Student: The target is the tautomerase cis-CaaD-like domain-containing protein from Actinomycetes.
Target sequence: MPLWQLFVPEDAYTEEEKLDLGDRITNIYSDNFDLPRFYTTVIFHDLKPASFLVGGEMRGKFVQVVIVHAARTAGQIAERLGVSEADVNNVFLKLAHEALDPYVPGRGYESELHVENVPHETWNIDGMEPPPPWSEVEKKWARENRSSPYTGADL
Starting binder, the first baseline: NDIDRLFREFRDALREAEAERDRDGEGNLVDFVRDFFREHYPEVEDEDDRREFRRFHRLAILVFEDRER

Folding the sequences together gives this model.
Amino acid sequence: MPLWQLFVPEDAYTEEEKLDLGDRITNIYSDNFDLPRFYTTVIFHDLKPASFLVGGEMRGKFVQVVIVHAARTAGQIAERLGVSEADVNNVFLKLAHEALDPYVPGRGYESELHVENVPHETWNIDGMEPPPPWSEVEKKWARENRSSPYTGADL
Amino acid sequence: NDIDRLFREFRDALREAEAERDRDGEGNLVDFVRDFFREHYPEVEDEDDRREFRRFHRLAILVFEDRER
């Protein structure tokens, strides 16, 4: 689970543009963090002006992005590389901005983005606890791009 | 496993590289990262492990390039 929720003005993006942006977002995790692609969910919320207020006003050209991580937290990456969590967060934000660039600042939109990290044990896929990061089961799920049953012996 | 061993070695070598840089005031940690991954890549035979090693190499480069700014 990376979950991206993008709250956008209605009619901000065509279906084709949403598919492209969703692919760019998914690529952050599959290209840089070895996540199974199906772990990444991208949801667009098209909002009417009166349903989208910034500073108490209908701002018009604003995108809100809420991101949730469970599979690859900054702590897990930082531990492996022997660097700080702040270092990993800075890299992730850079990658996130690169993915959004043609569709958000490139369209003259203001934005706000944040990442929420949740414990792995609160995360469930198809009724299963997802496998540990970089486990053999996670690698199998990545190759097949779907979940499948496993036991402790498969780890 | 072999990949976990290599990351342990990376962390140890990084600490040494950082200590040398602190003593001498010289050295480039981006070059250290590049050299470490280049030297150790041939030791990784499993295809999934190779992909993981390459992706962590990229992440490490991004981290240390950001630090040097």
Every structure and every outcome we discuss is a model's prediction; no experiment has tested any of them. Is the interaction with the target likely to be reinforced by L62A, on the binder's helix 3?

Tutor: No, likely undermined, and plainly so. In the baseline, L62 rests against the target's V91 and L95. The smaller A62 is modelled touching V91 only. The likely reason is lost greasy surface: alanine is too short to cover both residues. The baseline stays as it was.

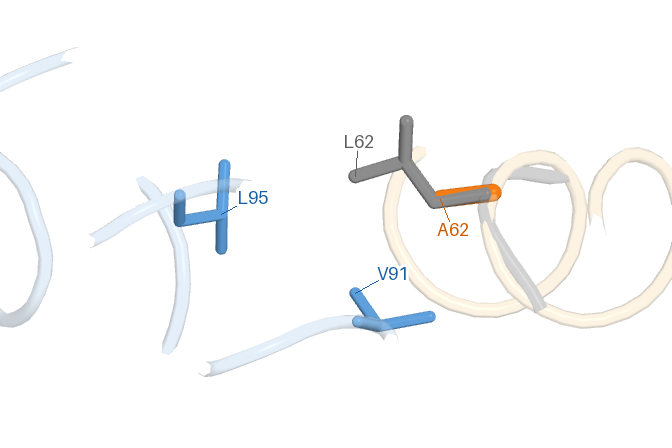
Close-up of L62A near the target's V91 and L95, with the old side chain in gray, the new one in orange and the target's residues in blue. Dashes in these pictures mark polar contacts in a single prediction; some don't hold up in repeat predictions, and the text doesn't count them.

Student: Up, down, or flat: binding after R11A+D48S+E52Q+L62V?

Tutor: Down, by a large predicted margin. In the baseline, R11 on helix 1 hydrogen-bonds to the backbone of the target's R80. On helix 3, D48 forms a salt bridge with R143, and E52 forms salt bridges with R80 and K139. The variant's placement isn't reliable enough to read new contacts. Three of the four replacements remove a charge, which may be the main cost, but nothing here separates them. The baseline is unchanged.

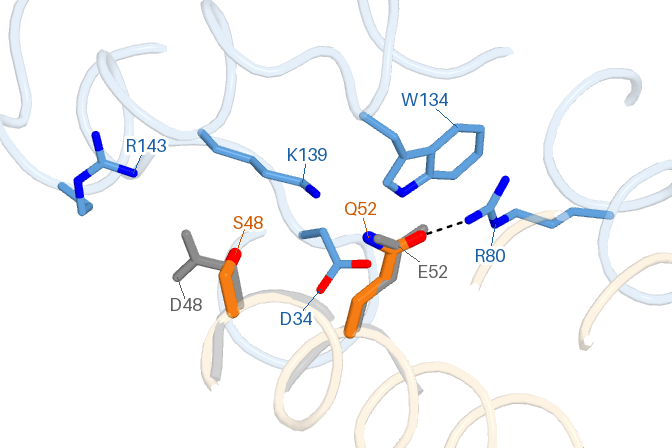
Close-up of E52Q and D48S with the target's D34, R80, W134, K139 and R143.

Student: Assuming the D4E+F7P+E52D+F56H variant were built, would it beat the baseline at binding the target?

Tutor: Probably not; it would fall plainly short. D4 and E52 both pair with the target's R80 in the baseline, and their replacements keep the negative charge. F7 lies against R80, while F56 covers R80, L81 and W134. Histidine is more polar than phenylalanine, so F56H may suit that surface less well. The new pose is too uncertain to check this, and the four effects can't be told apart. The baseline holds.

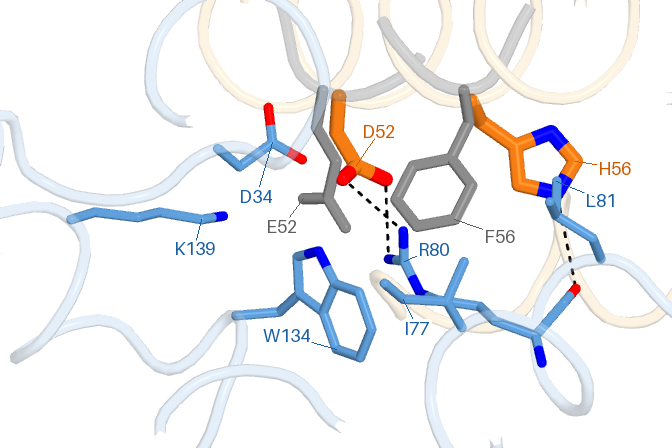
Close-up of E52D and F56H with the target's D34, I77, R80, L81, W134 and K139.

Student: Is the interaction likely to be reinforced by L14Y+L59I?

Tutor: No, likely undermined, and badly. L14, on helix 1, only grazes the target's L81 and G82, whereas L59, on helix 3, sits against N32 and F33. Tyrosine is larger and more polar than leucine, so it may fit poorly at 14. That is a guess, since the model gives no dependable pose and the two replacements come together. We keep the baseline.

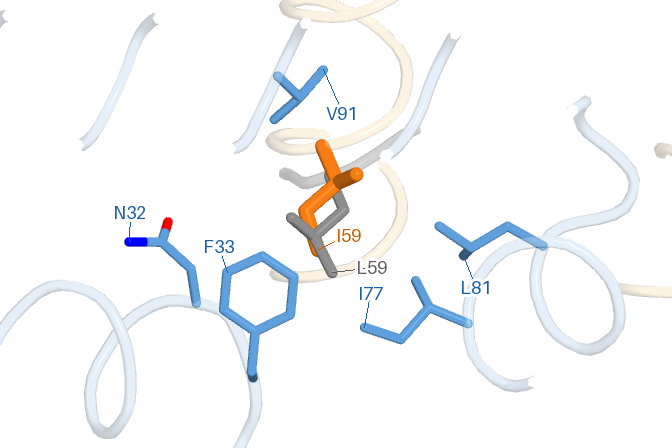
Close-up of L59I with the target's N32, F33, I77, L81 and V91.

Student: Up, down, or flat: binding after L14N+E52Y?

Tutor: Down, a plain predicted loss. E52 bridges to two positive target residues, R80 and K139, and also lies against W134. Tyrosine has no negative charge to offer them, which probably hurts. L14N swaps a greasy side chain for a polar one near L81 and may add to the loss. Again, the variant's own contacts can't be trusted. The baseline stands.

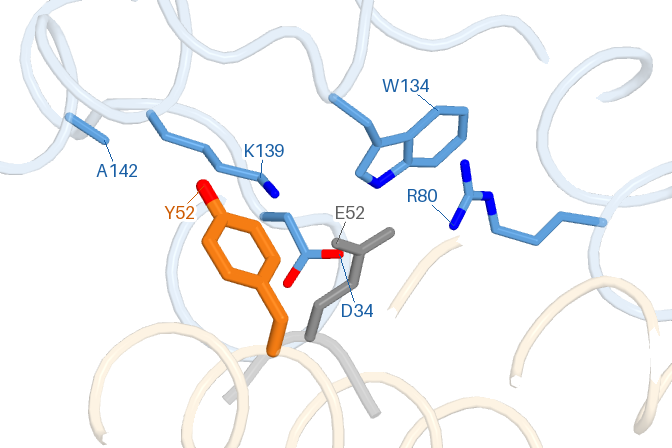
Close-up of E52Y with the target's D34, R80, W134, K139 and A142.

Student: Would the F56A+F64M variant, if built, beat the baseline?

Tutor: Most likely, yes, and by a large margin. The contacts don't explain why. F56 gives up its broad contact with the target's R80, L81 and W134, leaving A56 just brushing L81. M64 meets V83 more lightly than F64 did. Elsewhere, the binder's F7 now reaches L81 and D48 lies closer against R143, but those are small gains. The two replacements share the credit, and both are carried forward in the new baseline.

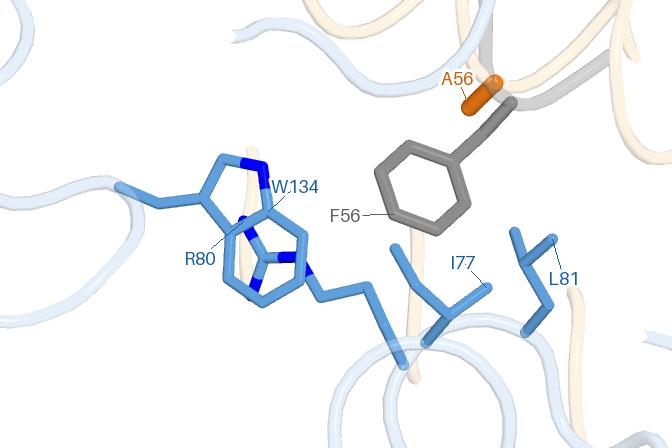
Close-up of F56A with the target's I77, R80, L81 and W134.

Student: On that new baseline, is the interaction likely to be reinforced by D4E+L59I?

Tutor: No, likely undermined, again heavily. E4 keeps the salt bridge with the target's R80, and I59 still touches F33 and L81, even adding I77. What disappears is at a distance: D48 loses its salt bridge with R143. That lost charge pairing may contribute, though it hardly accounts for so large a drop. The new baseline remains.

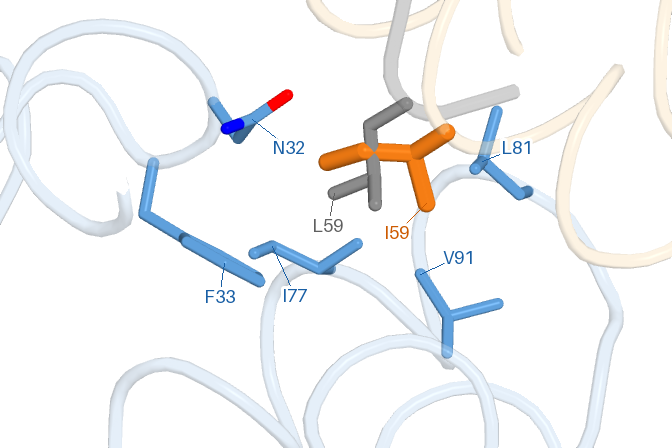
Close-up of L59I with the target's N32, F33, I77, L81 and V91.

Student: Up, down, or flat: binding after R67Q, near the end of helix 3?

Tutor: Down, and far down, in the prediction. R67 forms a salt bridge with the target's D87. Q67 still reaches D87 and hydrogen-bonds to it, but it is neutral. Since this replacement is made alone, the likely lesson is that D87 wants a positive partner, not merely a polar one. The baseline doesn't change.

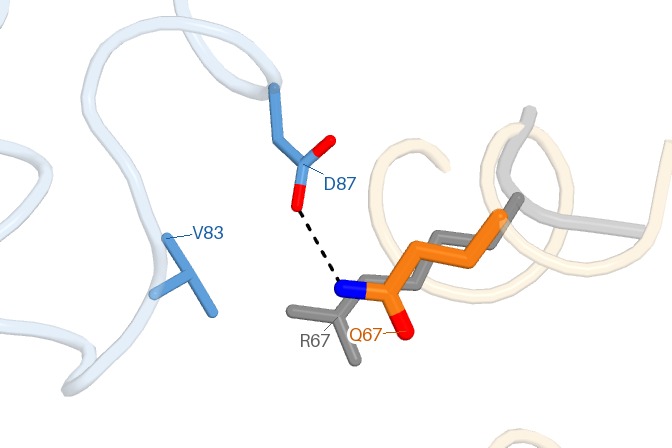
Close-up of R67Q with the target's V83 and D87.

Student: Assuming the D66K variant were built, would it beat the baseline?

Tutor: Probably not; they'd be about even. D66 makes only slight contact with the target's N90 and V91, and K66 settles against N90. Reversing the charge seems to matter little here, perhaps because the original aspartate had no charged partner in this baseline. The replacement isn't carried forward.

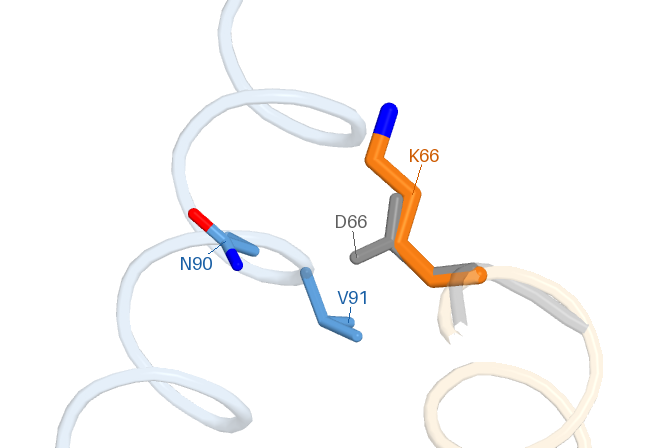
Close-up of D66K with the target's N90 and V91.

Student: Is the interaction likely to be reinforced by V63I?

Tutor: Yes, likely reinforced, by a clear margin. V63 and I63 touch the same target residues: V83, D87 and V91. The contact list therefore shows no new partner. Isoleucine is slightly larger and just as greasy, so it may simply fill the space beside V83 and V91 better. I63 joins the baseline.

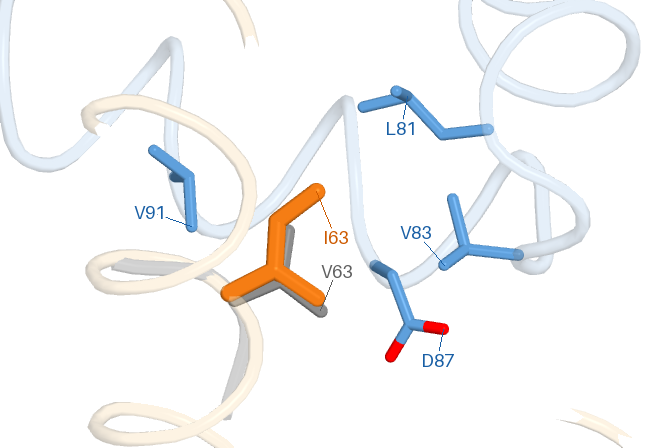
Close-up of V63I with the target's L81, V83, D87 and V91.

Student: Up, down, or flat: binding after D22A+R50K+I61V+R69Q?

Tutor: Flat, as predicted. None of the four original side chains has a steady contact with the target, so little is at stake. Q69, at the tail of the binder, does gain a hydrogen bond to the target's K94, but that brings no visible benefit overall. The baseline stays.

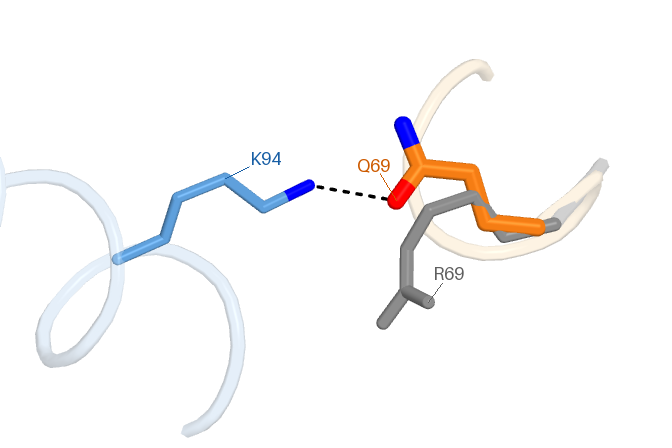
Close-up of R69Q with the target's K94.

Student: Would the R11M+E52A variant, if built, beat the baseline?

Tutor: Probably not; it would fall far short. M11 touches the target's G82 but loses the hydrogen bond to the backbone of R80 and the contact with L81. A52 loses the salt bridges with R80 and K139. Both replacements trade a charged side chain for an uncharged one, a likely cause of the drop, though their shares can't be split. The baseline is kept.

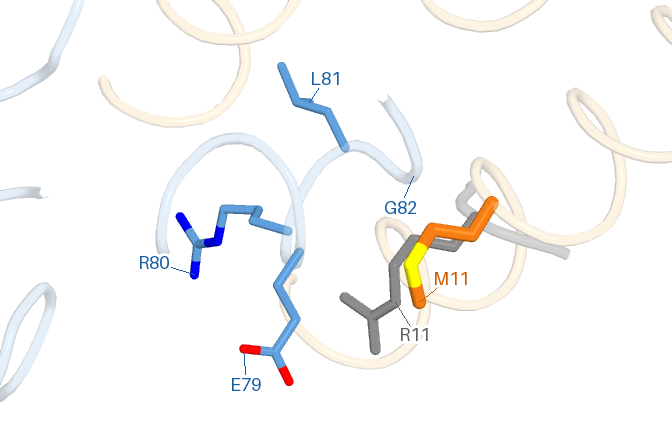
Close-up of R11M with the target's E79, R80, L81 and G82.

Student: Is the interaction likely to be reinforced by D48Q+D49R+E52V+D66L?

Tutor: No, likely undermined, by a wide margin. Three acids that pair with the target's positive residues vanish together: D48 with R143, D49 with K139, and E52 with R80 and K139. L66 does gain greasy contact around V91, but that evidently doesn't make up for it. Losing so much negative charge is the probable reason. The baseline survives.

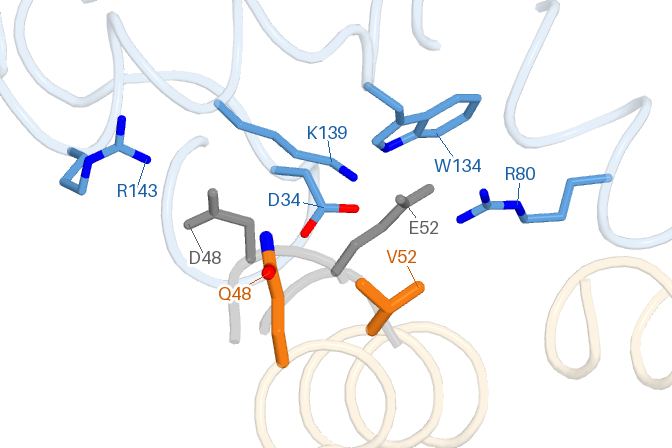
Close-up of E52V and D48Q with the target's D34, R80, W134, K139 and R143.

Student: Up, down, or flat: binding after R11L+L14T?

Tutor: Down, and steeply, by the model's reckoning. L11 keeps contact with the target's G82 but loses R80 and L81, including the hydrogen bond to R80's backbone. T14 touches L81 and G82 as lightly as L14 did. The lost polar link at 11 looks like the likelier cause, though the pair isn't separated. No change to the baseline.

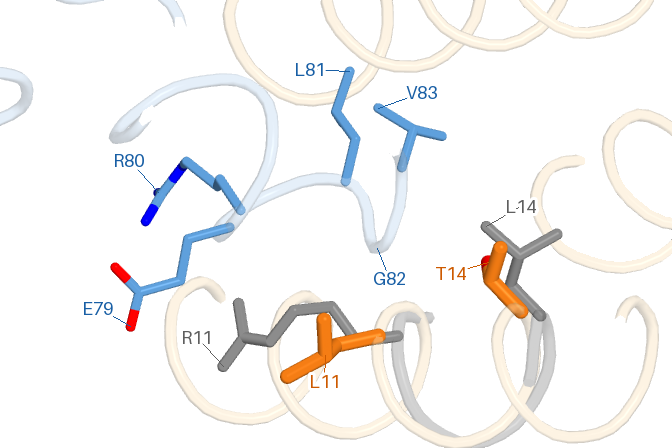
Close-up of R11L and L14T with the target's E79, R80, L81, G82 and V83.

Student: Assuming the G27P+R55A+H57Q+R69Q variant were built, would it beat the baseline?

Tutor: Most likely, yes, by a clear margin. At first sight R55A looks costly, because R55 forms a salt bridge with the target's D34 and a hydrogen bond to the backbone of S30. In the variant, however, the binder's R51 takes over the salt bridge with D34, while A55 lies against N32 and D34. That substitution of one positive partner for another may explain why nothing is lost, but not where the gain comes from. Positions 27 and 57 have no steady contact with the target. All four replacements enter the baseline together.

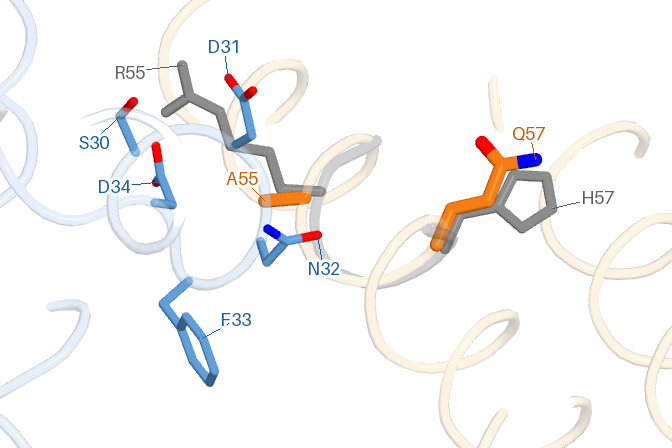
Close-up of R55A and H57Q with the target's S30, D31, N32, F33 and D34.

Student: Is the interaction likely to be reinforced by F7L?

Tutor: No, likely left as is. F7 touches the target's R80 and L81, and L7 keeps only R80. The binder's E52 also loses a hydrogen bond to W134. Leucine is still greasy, which may be enough at this spot. The baseline keeps F7.

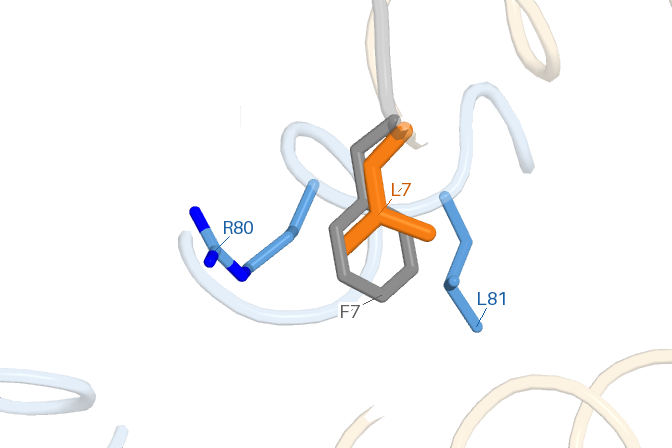
Close-up of F7L with the target's R80 and L81.

Student: Up, down, or flat: binding after F7W+L14R+D48H+R67E?

Tutor: Down, with a large predicted loss. E67 puts a negative charge near the target's D87, where R67 had a salt bridge. H48 loses the salt bridge with R143, and the binder's D4 loses its own with R80. R14 gains hydrogen bonds to the backbone of L81 and G82, yet the variant still falls. Mismatched charge is the likely theme, with no single replacement isolated. The baseline stays.

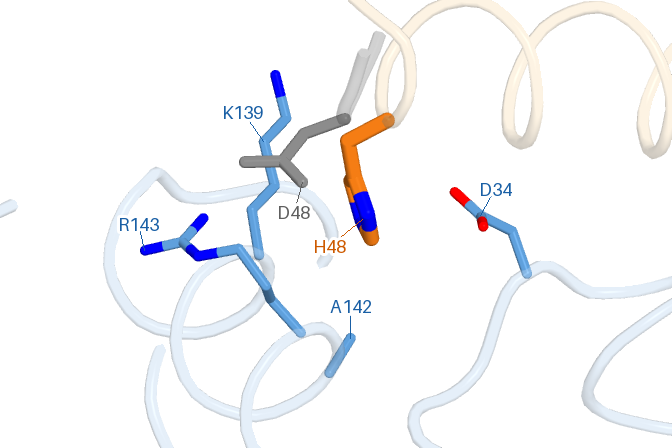
Close-up of D48H with the target's D34, K139, A142 and R143.

Student: So which design ends up best?

Tutor: The G27P+R55A+H57Q+R69Q variant, which also carries F56A, F64M and V63I. It is predicted to bind far better than the starting design.
Final binder: NDIDRLFREFRDALREAEAERDRDGEPNLVDFVRDFFREHYPEVEDEDDRREFRAAQRLAILIMEDREQ

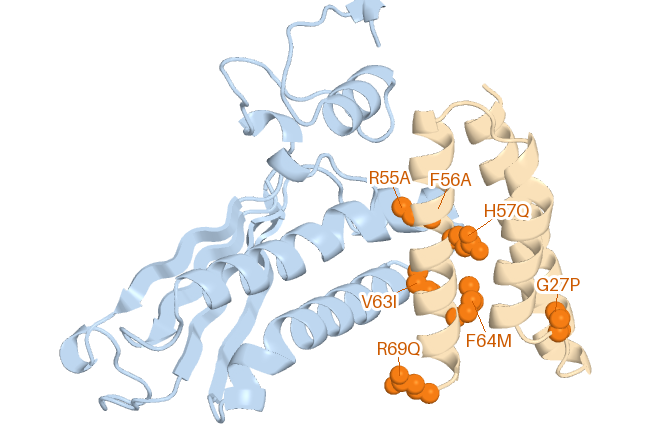
The whole final complex, with the target in pale blue, the binder in pale orange and the side chains that differ from the start as orange spheres.

Student: What does this target want from a binder?

Tutor: The predictions favor matching its charges first. The target's R80, K139 and R143 call for acids, supplied by the binder's D4, D48, D49 and E52. Every variant that removes the charge at 48 or 52 does worse, though always alongside other replacements. The target's D87 wants a positive charge, and R67 has the cleanest evidence, since R67Q fails alone. D34 also takes a positive partner, and R51 can serve once R55 is gone.

On helix 1, keep R11: alanine, methionine and leucine there all appear in variants that do much worse, again never alone. F7 is more tolerant, at least of leucine.

Along helix 3, greasy side chains suit the target's L81, V83, V91 and L95. L62 should stay large, and isoleucine beats valine at 63. Leave L59 alone, since isoleucine there appears only in losing pairs. Bigger isn't always better, though: F56A+F64M is a large predicted gain that the contacts don't explain.

Avoid neutralizing or reversing the charges that pair with the target, and spend little effort on 66 or 69, where the changes tested without other contact losses come out about even.